Changing a Minibinder's Interface with the Bacterial UPF0301 Protein H6739_13985

The binder covers a patch of strands, loops and a short stretch of helix on the bacterial UPF0301 protein H6739_13985. Aromatic and aliphatic side chains share this surface with several acidic ones.

Target sequence: MDPGILIASPQMRDPNFEGTIVLLCHHDADGALGLVVNRETSITLADVLEQLSMDATDTDTAHPVLWGGPVEQGAGLLIFDGSVDEATGWNLPHDIAVSASREQLQQILSDGMRHVLCLGYAGWGPGQLDQEIETGSWLYTEIDRDLIFEEPVDSRYDRALASLGLTSSLVWMTPINE

Starting binder, 66 residues: SLSPEERIERAVRRLLEKAREKGPARAATYLLIWLGSPEGLSLFPSPEERRAFRDEMRERIREAAR

Backbone model:
């Protein structure tokens, strides 16, 4: 499956993923990795920058960074416009990149470029994501740059549904299989 | 205290244990995150060196995870 946006269906009952959308960064026979992009932490970008002794140019640092998922919650993963060295990140469709590199974070902040910082990630084992899609736990849509970088966090879920011609009321009318 | 070689060996040991316990994708992601950390950037300062190490470790991760 190509990189894209996963949308948790209403039947998703895992507290980690209920009501989430996930930027799918990688998916192959060994498993998958994604970043939740609509759930905030209590940690601000300013807190992260202070811990890393970094400065930022023309960036609001008072906002919360995002919770990217339950795995490695101390690890920062940066979403931005452009490309990245594949040893420390992923190049996604629509000129979006994801990086774990501390050097990339410093460069993006120094250049004042728009970005999204996530702490932690969502992981799937071999065949797991394929099975969850087949059982209807996730909807899939293409990457939308404005959804990731411009849409307010609380409205990203509905915007992702709208890209499929759906609303949350139509999704809620689907039978619940618990 | 530890030499660069000893730090790399320790990191490889942890990586292969992650592969055995959590599977190949989790270990590959751990490697990517570690290579982007201050320690990984210090030990493999060029992108070419990081990519070469990643490629070497990919096969070892898959073997350990089987």
């Amino acid at each position: 499956m190509d990189p894209g946006i996963l949308i948790a269906s209403p039947q998703m009952r895992d507290p980690n993923f209920e009501g989430t959308i996930v930027l799918l960064c990688h998916h192959d026979a060994d498993g998958a990795l994604g970043l939740v992009v609509n759930r905030e932490t209590s940690i601000t970008l300013a807190d992260v920058l202070e811990q890393l002794s970094m400065d930022a140019t023309d960036t609001d640092t008072a906002h919360p960074v995002l919770w990217g998922g339950p795995v490695e919650q101390g690890a920062g993963l940066l979403i931005f416009d452009g490309s990245v060295d594949e040893a420390t990140g992923w190049n996604l469709p629509h000129d979006i990149a994801v990086s774990a590199s501390r050097e990339q974070l410093q460069q993006i902040l120094s250049d004042g470029m728009r970005h999204v910082l996530c702490l932690g990630y969502a992981g799937w084992g071999p065949g797991q994501l394929d099975q969850e899609i087949e059982t209807g736990s996730w909807l899939y849509t293409e990457i939308d740059r404005d959804l990731i970088f411009e849409e307010p966090v609380d409205s990203r879920y509905d915007r992702a549904l709208a890209s499929l011609g759906l609303t949350s009321s139509l999704v809620w009318m689907t039978p619940i299989n618990e | 205290s530890l030499s660069p070689e000893e730090r790399i060996e320790r990191a490889v040991r942890r990586l292969l244990e992650k592969a055995r316990e959590k599977g190949p994708a989790r270990a590959a992601t751990y490697l990517l995150i570690w290579l982007g950390s201050p320690e990984g950037l210090s030990l493999f300062p060029s992108p070419e060196e990081r990519r070469a190490f990643r490629d070497e470790m990919r096969e070892r991760i898959r073997e350990a995870a089987r």

All structures here are predicted, and the verdicts on binding are computed from them rather than measured.

The binder's second helix lies against target G31, L33, W90 and Y121, and its third meets target R102 and E103. Basic side chains on its first and fourth helices pair with target E72, D85 and D30. Each step changes the working design, meaning the best so far, and is compared with it. Changed residues always belong to the binder.

1. The R26→Y, Y30→K and R54→M mutant looks like a large setback in the prediction. In helix 2, R26 originally rests on target V71 and Y121, while Y30 grazes target E72. In helix 4, R54 hydrogen-bonds to the backbone of target E86, which methionine's side chain cannot do. That loss may matter, but the variant has no reliable placement to inspect.

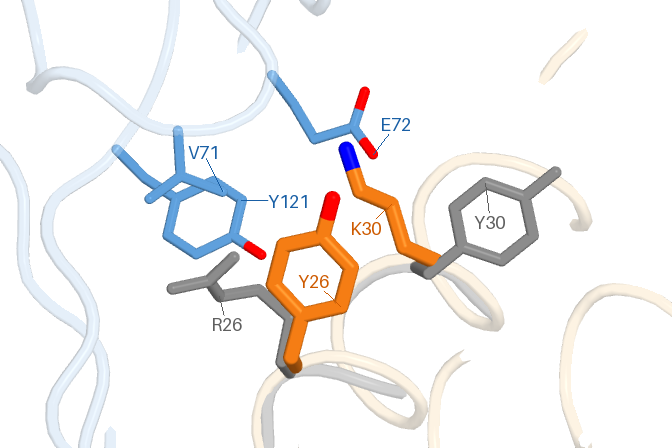
R26→Y and Y30→K on the earlier pose, with old side chains gray, new ones orange, and target V71, E72 and Y121 blue. These views use one predicted model apiece and draw its polar contacts as dashes; a bond that most other predictions lack is treated as absent in the text.

2. The binder bearing L41→Y and R50→H is predicted to fall far short of the working design. L41 in helix 3 lies against target E103, and R50 in helix 4 forms a salt bridge with target D85. No convincing complex emerges, but the shorter, mostly neutral histidine probably gives up that bridge, and tyrosine may fit poorly.

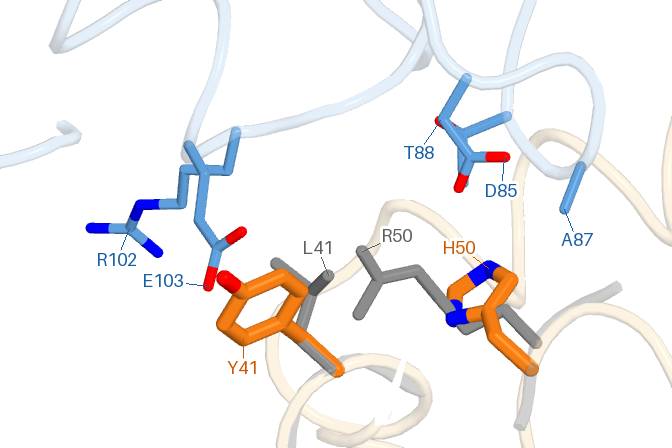
R50→H and L41→Y on the earlier pose, near target D85, R102 and E103.

3. The predicted affinity conferred by R26→Y, I33→P and R51→Y trails that of the working design badly. Besides R26, the changes remove I33, which touches target A75 and Y121, and R51, a helix 4 partner of target D85. Proline may distort helix 2, and tyrosine lacks arginine's charge, but the binder's position is too uncertain to confirm either explanation.

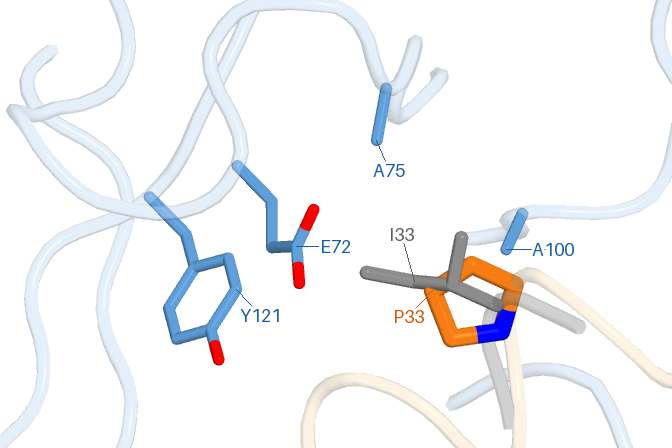
I33→P on the earlier pose, near target A75, A100 and Y121.

4. Here K18→P, L32→V and R62→Y sharply lower predicted binding. K18 in helix 1 and R62 in helix 4 form salt bridges with target E72 and D30, respectively, while L32 in helix 2 covers target A87 through W90. The new contacts cannot be trusted. Removing both charges and putting proline in a helix could explain the result, whatever valine contributes.

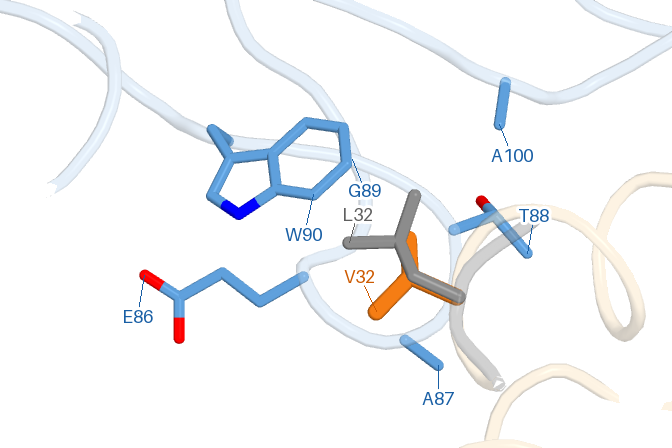
L32→V beside target A87, T88, G89 and W90.

5. Modelled binding under A25→R, A28→Y and G36→A is severely impaired, with no dependable pose. All three positions lie in helix 2. A25 touches target G31, A28 has no lasting partner, and G36 makes a backbone-to-backbone hydrogen bond with target R102. An added methyl group might disturb that close approach, or the arginine and tyrosine might be hard to accommodate.

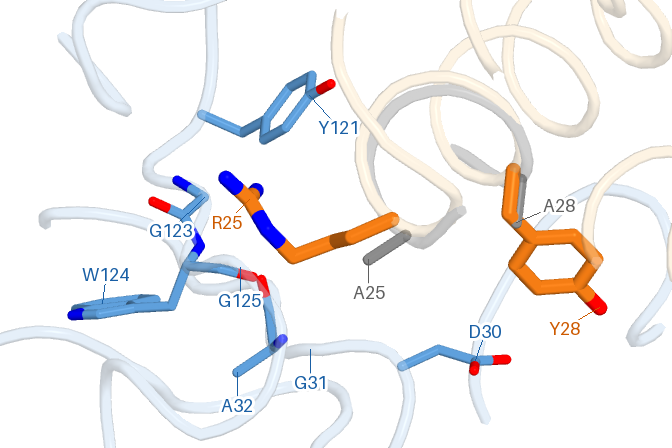
A25→R and A28→Y on the earlier pose, near target D30, G31 and W124.

6. The R26→N and R54→Q variant is set against the working design, and its computed binding is judged worse. N26 trades packing against target V71 and Y121 for a hydrogen bond to Y121. Q54 still touches target A87 but loses the bond to the E86 backbone, perhaps because glutamine is shorter. A new contact between binder P24 and target P126 apparently does not compensate.

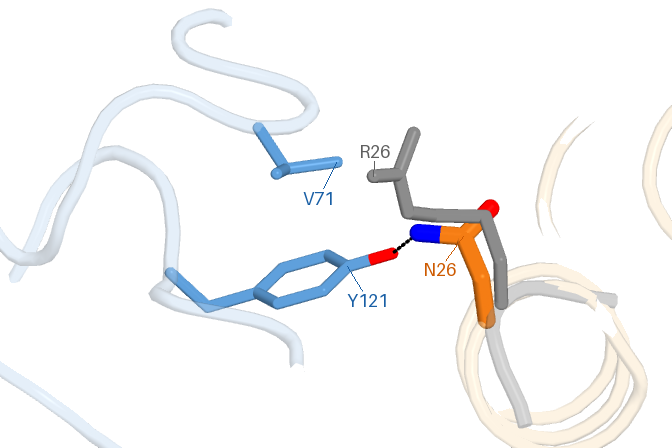
R26→N beside target V71 and Y121.

7. The R54→K and R62→L mutant looks much weaker in the model, which cannot settle its position. Both changes fall in helix 4. Leucine cannot keep the salt bridge to target D30. Lysine retains a positive charge but lacks arginine's reach and broad hydrogen-bonding group, so it may serve the backbone of target E86 less well.

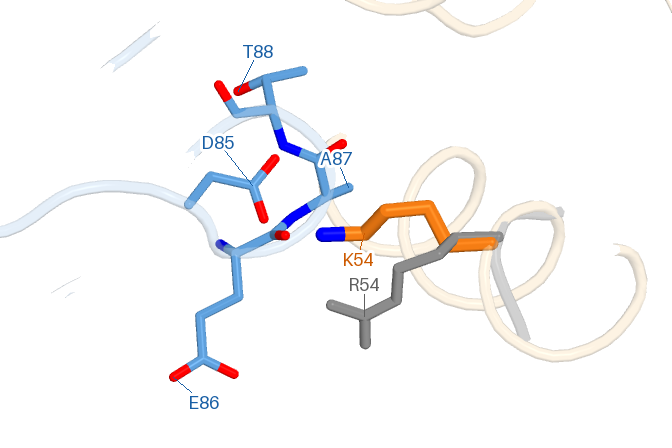
R54→K on the earlier pose, near target D85, E86 and A87.

8. The binder bearing L32→A and R62→V is expected to underperform the working design by a wide margin. Alanine offers little surface to target A87 through W90, and valine cannot pair with the charge of target D30. Either loss could be responsible, and there is no credible pose to distinguish them. The starting sequence remains the working design.

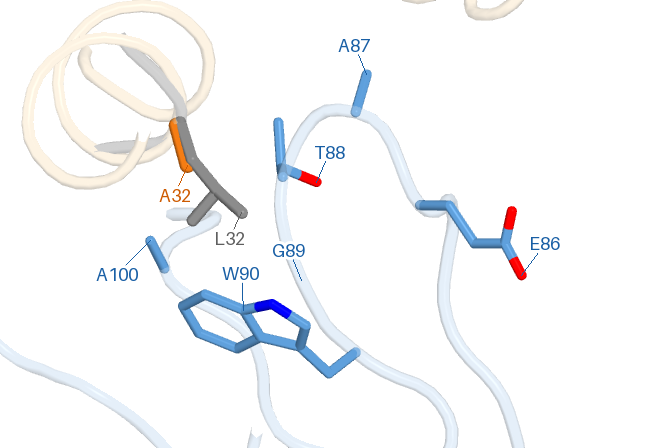
L32→A beside target A87, T88, G89 and W90.

9. The predicted affinity conferred by E17→R and T29→A exceeds that of the working design. In helix 2, T29 touches target L33 and Y121, whereas A29 keeps only Y121. Position 17 in helix 1 has no persistent contact either way, so the contacts do not explain the gain. Alanine's preference for helices may help, as may extra positive charge facing an acidic target. Both changes are carried forward.

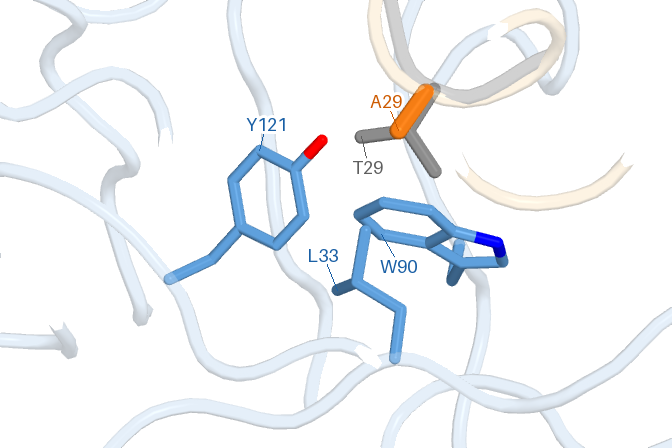
T29→A beside target L33, W90 and Y121.

10. Here A25→S, L41→Q and R54→S greatly lower computed binding and leave the pose unresolved. Polar groups replace the nonpolar side chains that meet target G31 and E103, and such groups are costly to bury without partners. S54 is also probably too short to reach the backbone of target E86.

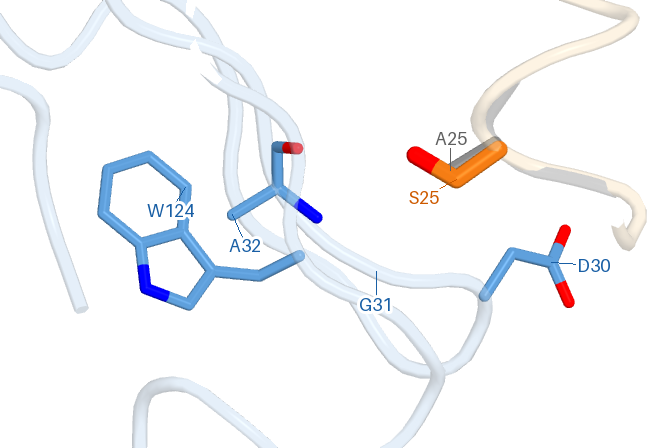
A25→S on the earlier pose, near target D30, G31, A32 and W124.

11. Predicted binding under A25→M, A28→L and L32→V is improved. Where A25 touches only target G31, the long, flexible M25 spreads across H26, D30, G31, A32 and L33. V32 keeps target T88 and W90 and exchanges G89 for A87, while L28 finds no consistent partner. Binder L35 and R62 also gain packing against target A87 and D30, respectively. Methionine's wider coverage is a plausible cause, though it is not isolated. All three changes are kept.

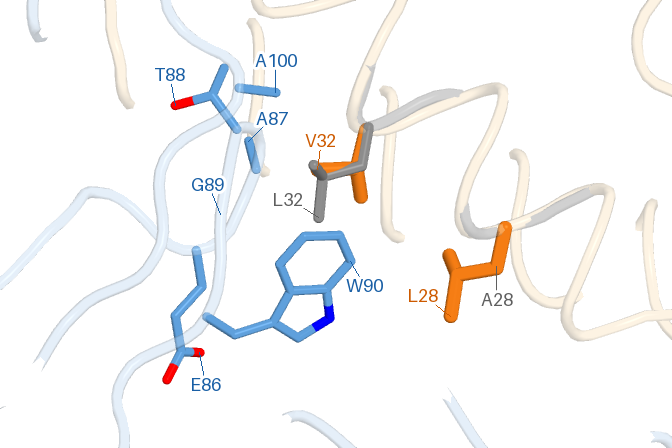
L32→V and A28→L, with target A87, T88, G89 and W90.

12. The A29→F, L41→K and R58→Y variant is compared with the working design, and its modelled binding is judged far worse. Phenylalanine may crowd the place where A29 meets target Y121. Lysine replaces the leucine resting on target E103, and tyrosine removes a salt bridge that R58, in helix 4, now makes with target D28. Without a reliable pose, the cause stays open.

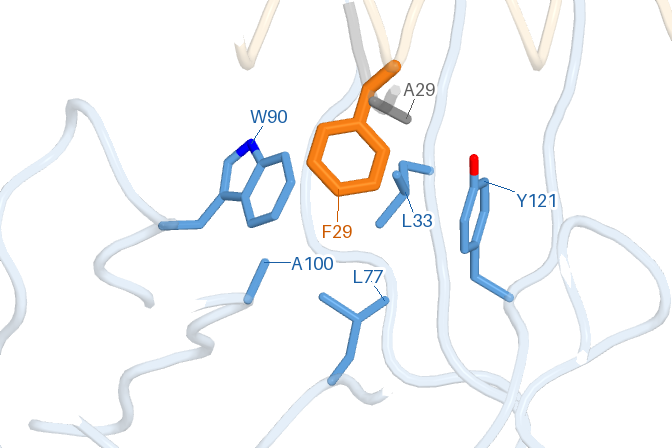
A29→F among target L33, L77, W90 and Y121.

13. The R7→I mutant looks like an improvement in predicted binding. Neither side chain at this helix 1 position stays in touch with the target, so direct contacts offer no explanation. An effect on the binder's own fold is possible. The change joins the working design.

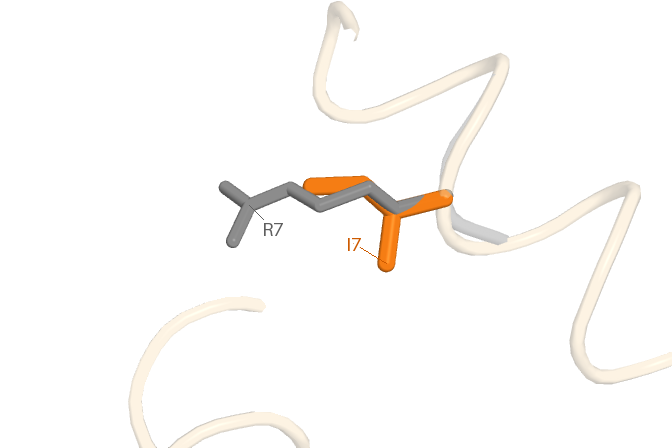
R7→I, with no target residue near enough to be drawn.

14. The binder bearing V32→L is predicted to underperform the working design. The restored leucine keeps target T88 and W90 but loses A87, and binder L28 gives up a contact it has by now formed with target D30. This single change shows that the model prefers valine in this background, perhaps because its compact shape seats helix 2 better.

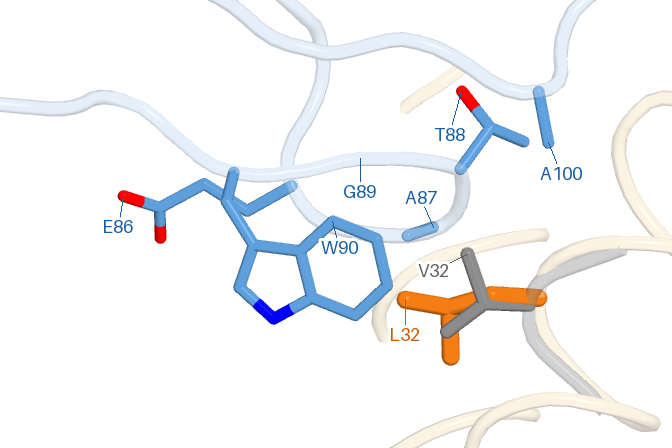
V32→L beside target A87, T88 and W90.

15. The computed affinity conferred by L41→M and R51→K falls far below that of the working design. M41 still lies against target E103. K51, however, loses the salt bridge to target D85 and only brushes E86 and A87, while binder L28 parts from target D30. The lost bridge is the likelier cause, suggesting that charge alone cannot replace arginine's geometry.

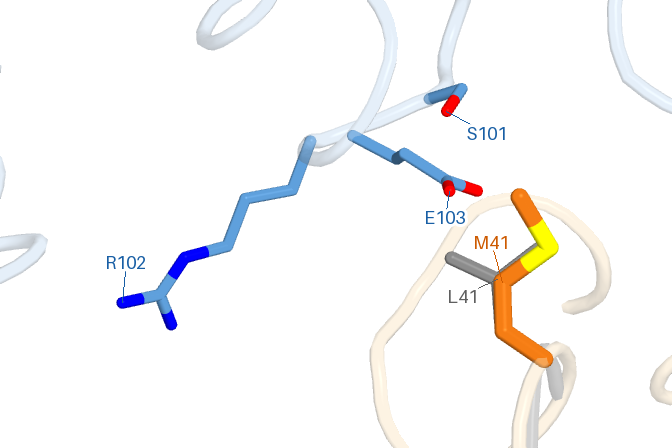
L41→M beside target S101, R102 and E103.

16. Here K18→R and R26→E keep predicted binding about steady. R18 preserves the salt bridge with target E72, and E26 stays against target V71 while losing Y121. Position 26 thus seems to tolerate even a charge reversal, although the two changes could offset each other. Neither is carried forward.

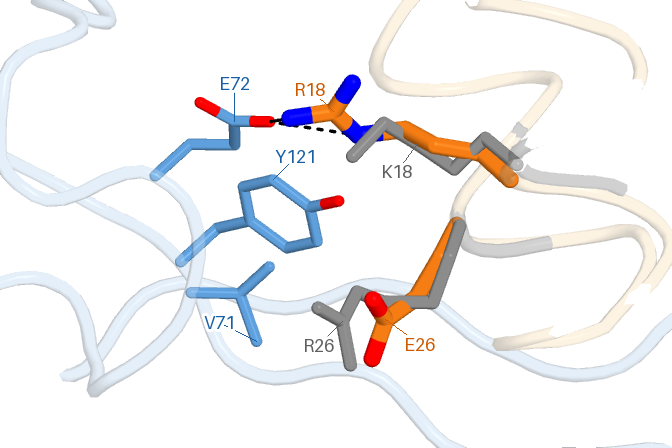
R26→E and K18→R beside target V71, E72 and Y121.

17. Modelled binding under M25→R, R26→A and P47→E is heavily impaired, and the binder adopts a different pose. R25 leaves methionine's patch, lying against target E86 and W90 and hydrogen-bonding to the backbones of target C25 and N91. A26 loses target V71 and Y121 and merely skims H26 and D28. Position 47 in helix 4 shifts its faint contact from target D85 to G74 and A75. A charge at position 25 may suit the original site poorly.

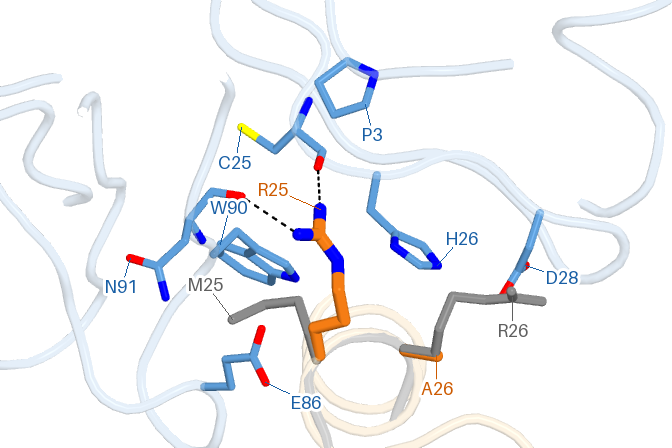
M25→R and R26→A, with the old binder laid onto the new pose, near target C25, H26, E86, W90 and N91.

The best design is the one reached in step 13, carrying R7→I, E17→R, A25→M, A28→L, T29→A and L32→V. Its predicted binding is far better than that of the start, and its interface is modelled with confidence.

Final binder: SLSPEEIIERAVRRLLRKAREKGPMRALAYLVIWLGSPEGLSLFPSPEERRAFRDEMRERIREAAR

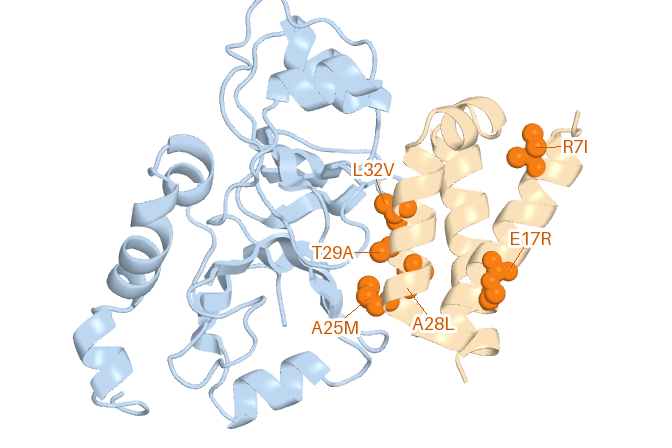
The final complex, with the target pale blue, the binder pale orange, and side chains that differ from the start as orange spheres.

The predictions favor a closely fitted, largely nonpolar face on binder helix 2. It has a long, flexible methionine at 25 over target H26 and D30 through L33, a small alanine at 29 against target Y121, and a compact valine at 32 against target A87, T88 and W90. Of these, only valine is tested alone. Binder L28 meets target D30, I33 meets target A75 and Y121, and G36, P38 and L41 extend the interface to target R102 and E103.

Around that face, the predictions favor basic side chains reaching the target's acidic loops. Arginines at 50 and 51 pair with target D85, one at 54 bonds to the backbone of target E86, and one at 62 pairs with target D30. Either lysine or arginine at 18 can serve target E72, and position 26 appears more forgiving. Away from the interface, isoleucine is preferred to arginine at 7.

The changes to avoid, judging from variants that combine several, are proline within helices 1 and 2, arginine at 25, a bulky ring at 29, and replacement of binder G36, L41 or the helix 4 arginines, for which even lysine appears a poor substitute.